A methionine set in a helix, with a leucine and a phenylalanine nearby and loops on either side, marked the surface examined on the target, a UBN2_3 domain-containing protein from rosids. The binder was a nanobody (VHH) of 114 residues. All structures and binding effects described here were computed, and would need confirming by experiment.

Target sequence: MSSKSVTTIDFNDTLYLHPSDTPGVNLVNEQLIGNENYGVWSRSMLIALRAKNKIGFIDDYCKKPVVGSPFLDQWERYNAIVLSWIMNTVSKELFSGIVYATNAQHVWKDLKERFDKVNGSRIF

Starting nanobody: QVQLVESGGGLVQAGGSLRLSCAASGSISSIFTMGWYRQAPGKQRELVAAINTNGLTVYADSVKGRFTLSRDNAKNTVYLQMNSLKPEDTAVYYCNVLSDRRYWGQGTQVTVSS

Computed backbone of the complex, before any changes:
């Protein structure tokens, strides 16, 4: 087996093949269709993401590292996994709008801005 | 790591057909979406069609009814059947795969004459 002559031990190779982190998994029972089920969908997704220790890829904490950073490859892998989980949990209509996305936090924020809200408190 | 092998491009007369294929190899168990984008000279790259692991498929409006995307999960291969081709379909077609990161193919030229 090849040993990488890097300056640090690469623990990412041992972790990213975990079955529980399989990118194609549906994390929630019901797909997001709009603001009518956003509350249930987002709560279920947050519970699942927290259990998988990936919440940082949908909040402001785990930002994309700069080009050249030693953490960029790991970020790319986890970002792609979280992105695929979101894509598997939305309706076909919503999937069409996010299939181009490259950043899971941006997709999460977009879905929240579009569907997370108290319609009864809109200003007329 | 994922490597993409594209094939099937070429020159065809308007009204003709082509079938593009893109085979992904490497860490195959991690492939989530596969699809095709195209870029005509001087234009931005645009989605043509994409399919996720569950078979959900989306198409650009300009190709609906003429193009059909299919996926062979056993071979990790996506096919784009392009029928009723028009000169405006002329572009470089790029395979795209979302896996541990987003991968792009080298591109294959499709030219529709007439």

Numbering ran sequentially along each chain and followed no antibody scheme. Mutated positions belonged to the binder, and the residues they contacted belonged to the target. Each variant was compared with the template, the best design up to that point.

The first variant carried valine in place of Thr57 in CDR2. The starting design had no reliable pose, so the threonine had no assignable contacts. The predicted verdict was essentially unchanged binding. The pose remained uncertain, and the template was kept.

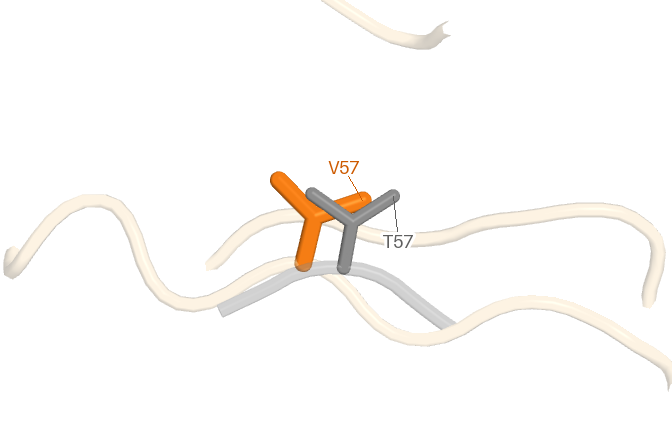
Valine in place of Thr57, with no target residue close enough to draw; close-ups show old side chains in gray, new ones in orange and target residues in blue. Throughout, dashed lines are the polar contacts of just the one model drawn; the discussion ignores those that don't recur across predictions.

Histidine was tested in place of Val58, another CDR2 residue with unknown partners. Modeling suggested that the binder lost affinity. No dependable pose emerged to explain this, and valine stayed.

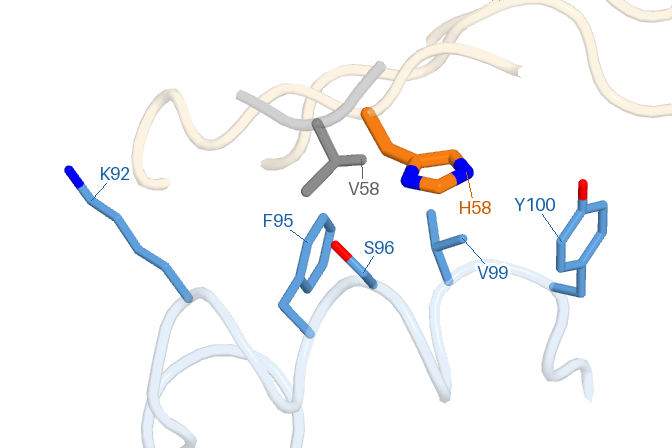
Histidine in place of Val58, near target Phe95, Ser96 and Val99.

Serine was introduced in place of Arg101 in CDR3, whose contacts were likewise undefined. Predicted affinity improved, and this variant became the template. A pose could now be assigned, although Ser101 made no consistent contact. Removing a long, charged side chain may have cleared an obstacle to docking.

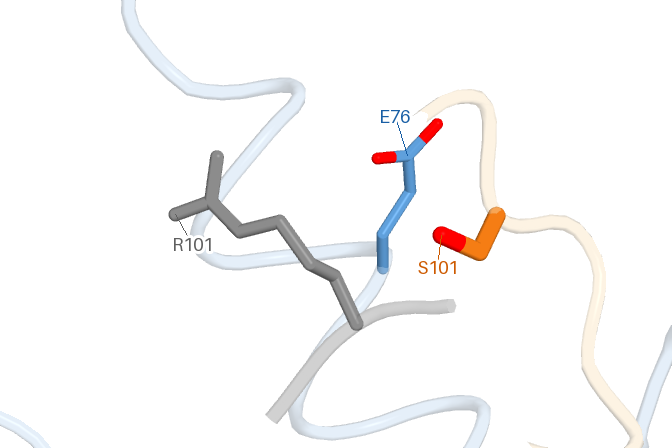
Serine in place of Arg101, overlaid near target Glu76.

Lysine in place of Thr53 was combined with glutamate in place of Asp100. Thr53 had rested against target Gly24 and Asn88, hydrogen-bonding to the latter, while Asp100 had formed a salt bridge with Lys64 and a backbone hydrogen bond with Thr102. The computed verdict was reduced binding, and neither mutation was kept. The pose became uncertain, perhaps because one or both longer side chains fitted poorly.

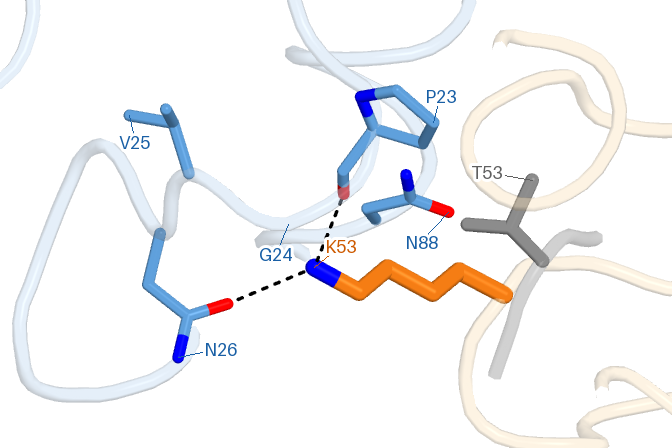
Lysine in place of Thr53, near target Gly24, Asn26 and Asn88.

Asparagine was put in place of Leu56, a CDR2 residue lying against target Lys92 and Phe95. Modeling indicated a gain in affinity, and the mutation was carried forward. Asn56 kept the Lys92 contact as the pose shifted: binder Ser99 gained hydrogen bonds to Ala80 and Ser84, while binder Phe32 left Pro23. A polar amide may have suited the lysine's surroundings, though the benefit could also have come from the repositioning.

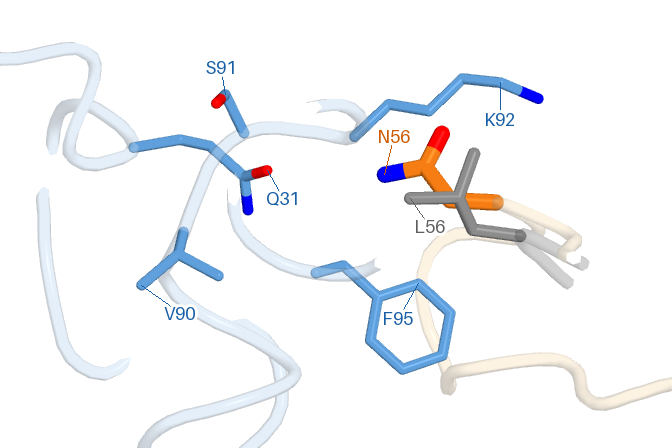
Asparagine in place of Leu56, near target Val90, Lys92 and Phe95.

Glycine was tried in place of Leu98, the CDR3 residue that touched target Met87 and Val99. Expected affinity worsened sharply, and leucine was retained. No reliable pose survived, probably because glycine left this hydrophobic surface uncovered and loosened the loop.

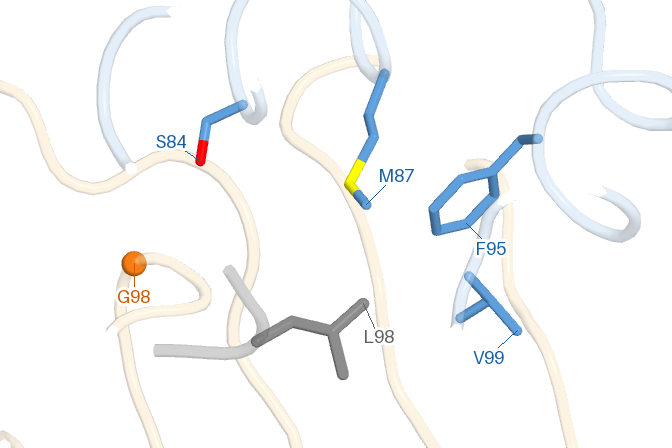
Glycine in place of Leu98, overlaid near target Met87, Phe95 and Val99.

One variant combined alanine in place of Phe32, tyrosine in place of Ser99 and glycine in place of Ser101. Phe32, in CDR1, had contacted target Ala80 and Ile81; Ser99 had touched Leu83 and hydrogen-bonded to Ala80 and Ser84; Ser101 had no steady partner. The predicted verdict was improved binding, and all three entered the template.

The pose moved again, bringing Ala32 against Pro23 and Ser84, Tyr99 against Pro23, and Gly101 just within reach of Ala80. Binder Ser30 paired with the Gly24 backbone, and framework residues Tyr37 and Leu47 engaged target Tyr100, although binder Thr53 lost its hydrogen bonds to Asn88. The gain could not be assigned to any single mutation.

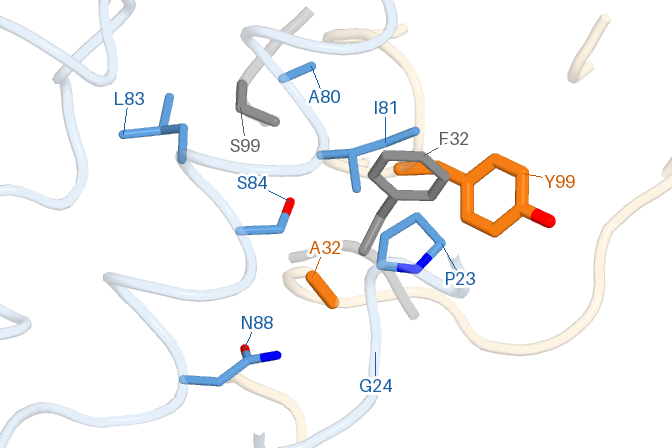
Alanine in place of Phe32 and tyrosine in place of Ser99, near target Pro23, Ala80 and Ser84.

Glycine was examined in place of Ser30, which lay against target Gly24 and shared a backbone hydrogen bond with it. Modeling suggested that the binder retained its affinity, and the template stood. Gly30 had no steady contact, but binder Thr53 regained a hydrogen bond to Asn88 and binder Leu98 reached Ala80 and Leu83, which may have offset the loss.

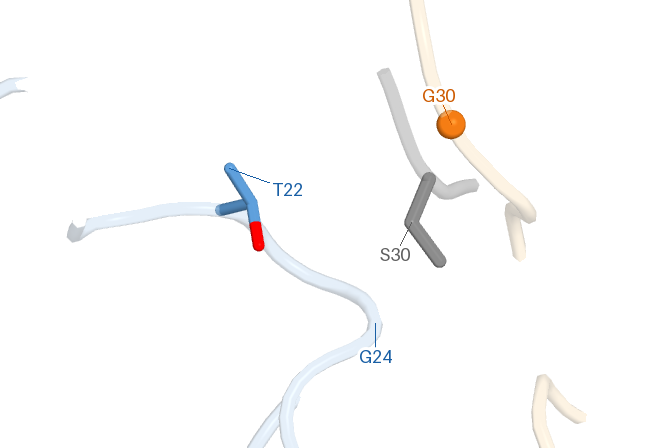
Glycine in place of Ser30, near target Thr22 and Gly24.

Lysine was introduced in place of Ala32, which sat against target Pro23 and Ser84. Computed affinity fell steeply, and alanine stayed. The binder no longer docked convincingly, suggesting that in the shifted pose this spot could not accommodate a long, charged side chain.

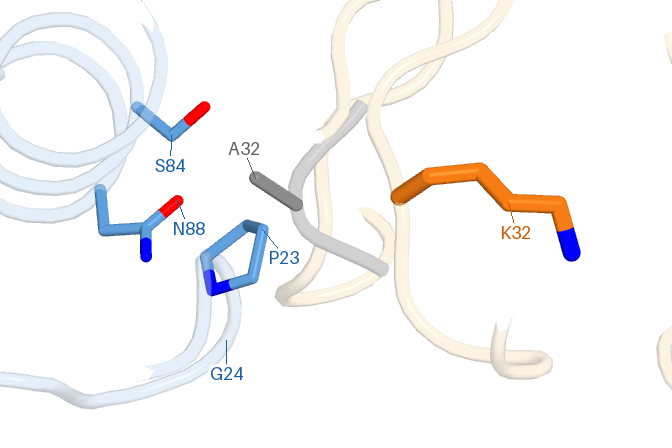
Lysine in place of Ala32, near target Pro23, Ser84 and Asn88.

Serine was tested in place of Thr53, which touched target Asn88 and hydrogen-bonded to the Gly24 backbone. The modeled verdict was little change in binding, so threonine remained. Ser53 hydrogen-bonded to both Gly24 and Asn88, implying that the methyl group was dispensable when the hydroxyl was preserved.

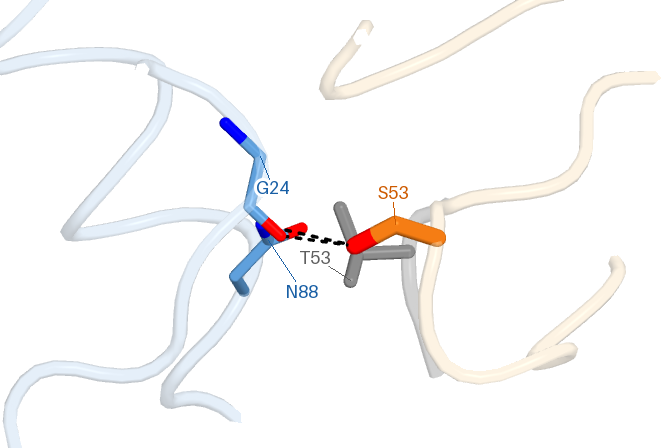
Serine in place of Thr53, near target Gly24 and Asn88.

Serine in place of Thr53 was then paired with glycine in place of Asp100, which now rested on target Arg77 and Ile81. Modeling pointed to a large loss of affinity, and the pair was discarded. Ser53 bonded only to Asn88, and Gly100 merely grazed the helix. Since the serine alone had been neutral, the glycine was the likely cause, removing an acidic group beside an arginine and making CDR3 more flexible.

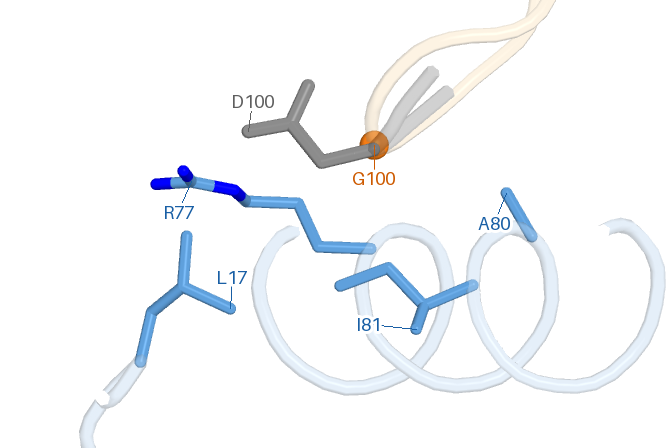
Glycine in place of Asp100, near target Arg77, Ala80 and Ile81.

Histidine in place of Ser30 accompanied asparagine in place of Arg102. Ser30 had paired with target Gly24, and Arg102, in CDR3, had hydrogen-bonded to the backbone of target Val99 and Ala101. Predicted affinity worsened, and the template was unchanged. His30 preserved the Gly24 bond and added contact with Thr22, whereas Asn102 only brushed Ala80. Loss of the arginine's reach was a plausible cause, though it was not tested alone.

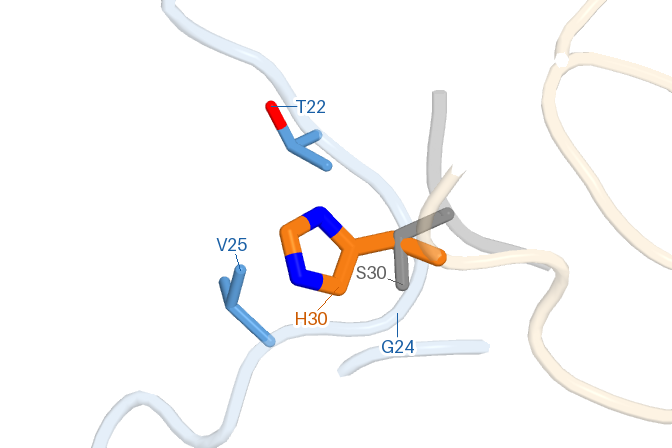
Histidine in place of Ser30, near target Thr22, Gly24 and Val25.

Valine was put in place of Thr33, a CDR1 residue in contact with target Phe95. The computed verdict was improved binding, and valine was adopted. Val33 touched both Met87 and Phe95, while binder Thr53 recovered hydrogen bonds to Asn88 and binder Leu98 met Leu83. Exchanging a hydroxyl for a methyl group probably matched this nonpolar patch better without adding bulk.

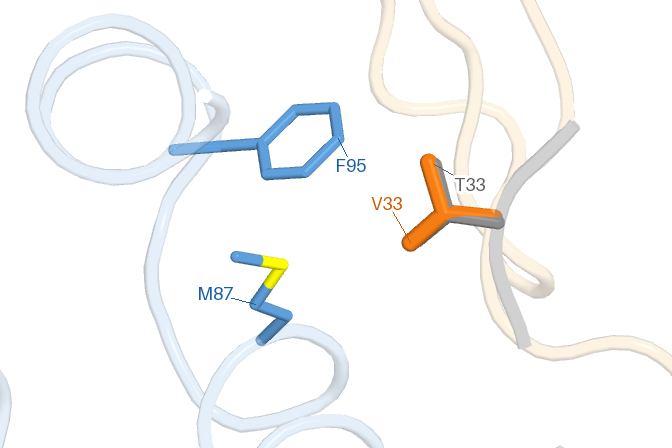
Valine in place of Thr33, near target Met87 and Phe95.

Arginine in place of Ser29 was combined with valine in place of Ile51. The old residues had only grazed target Thr22 and Phe95, respectively. Modeling suggested that the binder gained affinity, and both mutations were carried forward. Arg29 reached from CDR1 to lie on Pro19 and hydrogen-bond to the Leu17 backbone, while Val51 stayed peripheral. The new contacts pointed toward the arginine, but the two effects were not separated.

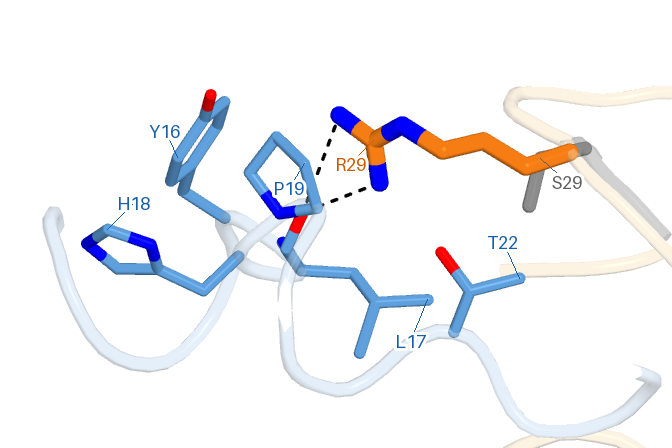
Arginine in place of Ser29, near target Leu17, His18 and Pro19.

Serine was restored in place of Tyr99, which lay against target Leu17 and Pro23 and hydrogen-bonded through its backbone to Ser84. Expected affinity declined, and tyrosine stayed. Ser99 made only glancing contacts, and binder Ser30 lost Gly24, although binder Arg29 gained hydrogen bonds along the loop. The aromatic ring apparently supplied packing that those bonds could not replace.

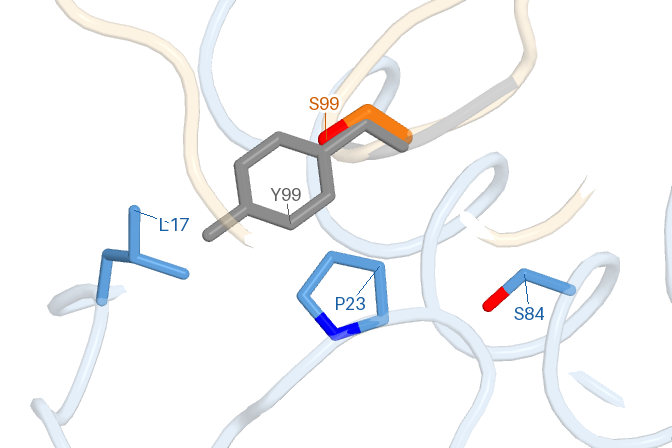
Serine in place of Tyr99, near target Leu17, Pro23 and Ser84.

Arginine in place of Val33 was tested with histidine in place of Leu98. Val33 had covered target Met87 and Phe95, and Leu98 had covered Leu83, Ser84 and Met87. The predicted verdict was greatly reduced binding, and both were rejected. No credible pose remained. Either mutation could have been responsible, since each brought polar groups to the hydrophobic surface around Met87.

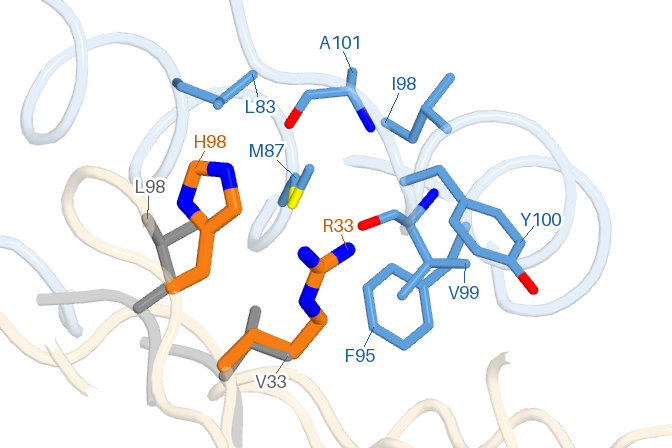
Arginine in place of Val33 and histidine in place of Leu98, overlaid near target Leu83, Met87 and Phe95.

Another variant carried serine in place of both Arg29 and Tyr99, which between them had contacted target Leu17, Pro19 and Pro23. Modeling indicated a loss of affinity, and the template was kept. Ser29 scarcely reached the loop, and Ser99 retained only the backbone bond to Ser84. Because serine at position 99 had already been unfavorable alone, the arginine's own contribution remained unresolved.

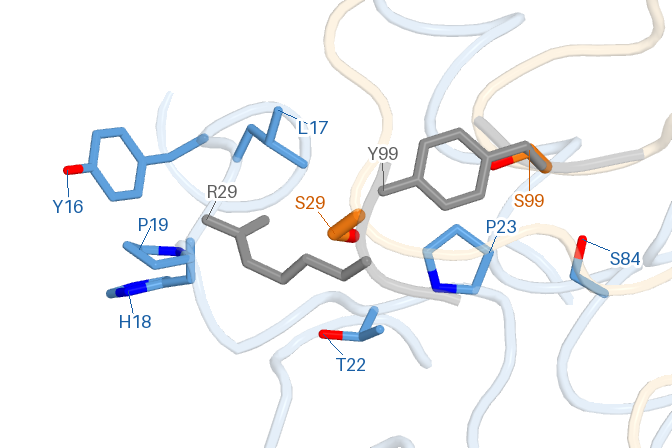
Serine in place of Arg29 and Tyr99, near target Leu17, Pro19 and Pro23.

Glutamine was introduced in place of Leu98, which rested on target Leu83, Ser84 and Met87. Computed affinity worsened, so leucine remained. Gln98 still touched Met87 and formed hydrogen bonds to Ser84 and the Ala80 backbone, but lost Leu83. The new bonds probably did not repay the cost of burying an amide where a nonpolar side chain had been.

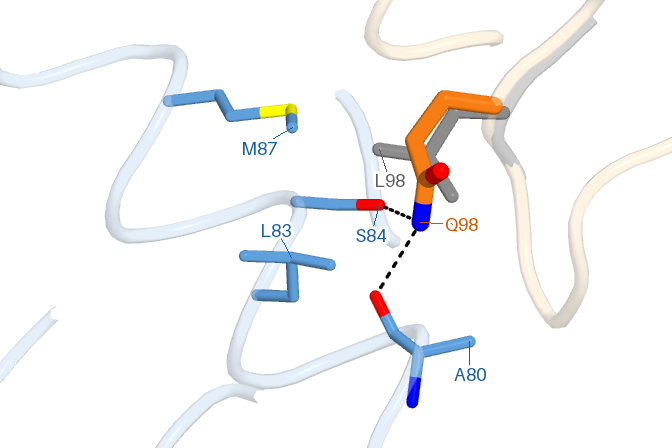
Glutamine in place of Leu98, near target Ala80, Leu83, Ser84 and Met87.

Isoleucine was tried in place of Asn54, a CDR2 residue hydrogen-bonded to target Asn26 and the Asn88 backbone. The modeled verdict was roughly unchanged binding, and asparagine was kept. Ile54 traded those bonds for packing against Gln31, apparently an even exchange.

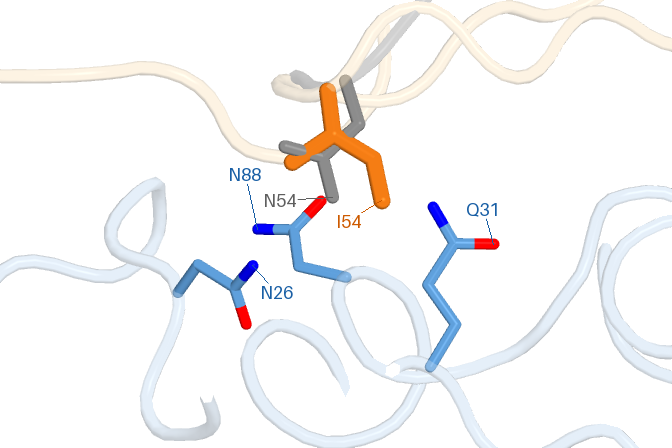
Isoleucine in place of Asn54, near target Asn26, Gln31 and Asn88.

The best design overall was the template established by arginine in place of Ser29 and valine in place of Ile51. It also carried Ala32, Val33, Asn56, Tyr99 and Gly101. It was predicted to bind far better than the starting nanobody, with a confidently modeled interface.

Final nanobody: QVQLVESGGGLVQAGGSLRLSCAASGSIRSIAVMGWYRQAPGKQRELVAAVNTNGNTVYADSVKGRFTLSRDNAKNTVYLQMNSLKPEDTAVYYCNVLYDGRYWGQGTQVTVSS

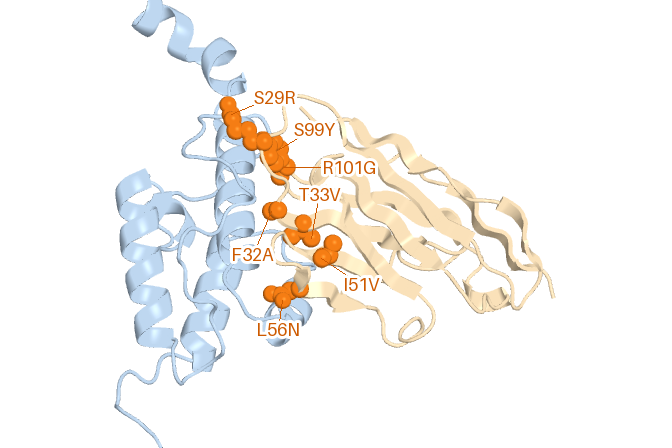
The final complex, with the target in pale blue, the binder in pale orange and side chains that differ from the start as orange spheres.

The predictions favored a hydrophobic core in which binder Val33 and Leu98 covered target Leu83, Met87 and Phe95, with binder Val58 alongside on Phe95 and Val99. Around it, they favored an aromatic ring at binder position 99 against Leu17 and Pro23, and aspartate at position 100 in a salt bridge with Arg77. Small side chains suited binder position 32 and, with a hydroxyl for Gly24 and Asn88, position 53, while asparagine suited position 56 beside Lys92. Binder Arg29 and Arg102 reached target backbone at the margins, though neither was tested alone, and positions 30 and 54 tolerated change.

The predictions disfavored glycine or polar residues at binder position 98, lysine at 32, serine at 99, and probably glycine at 100 and arginine at 101. In these models, additional hydrogen bonds did not make up for lost packing around the target's methionine or on its proline-bearing loop.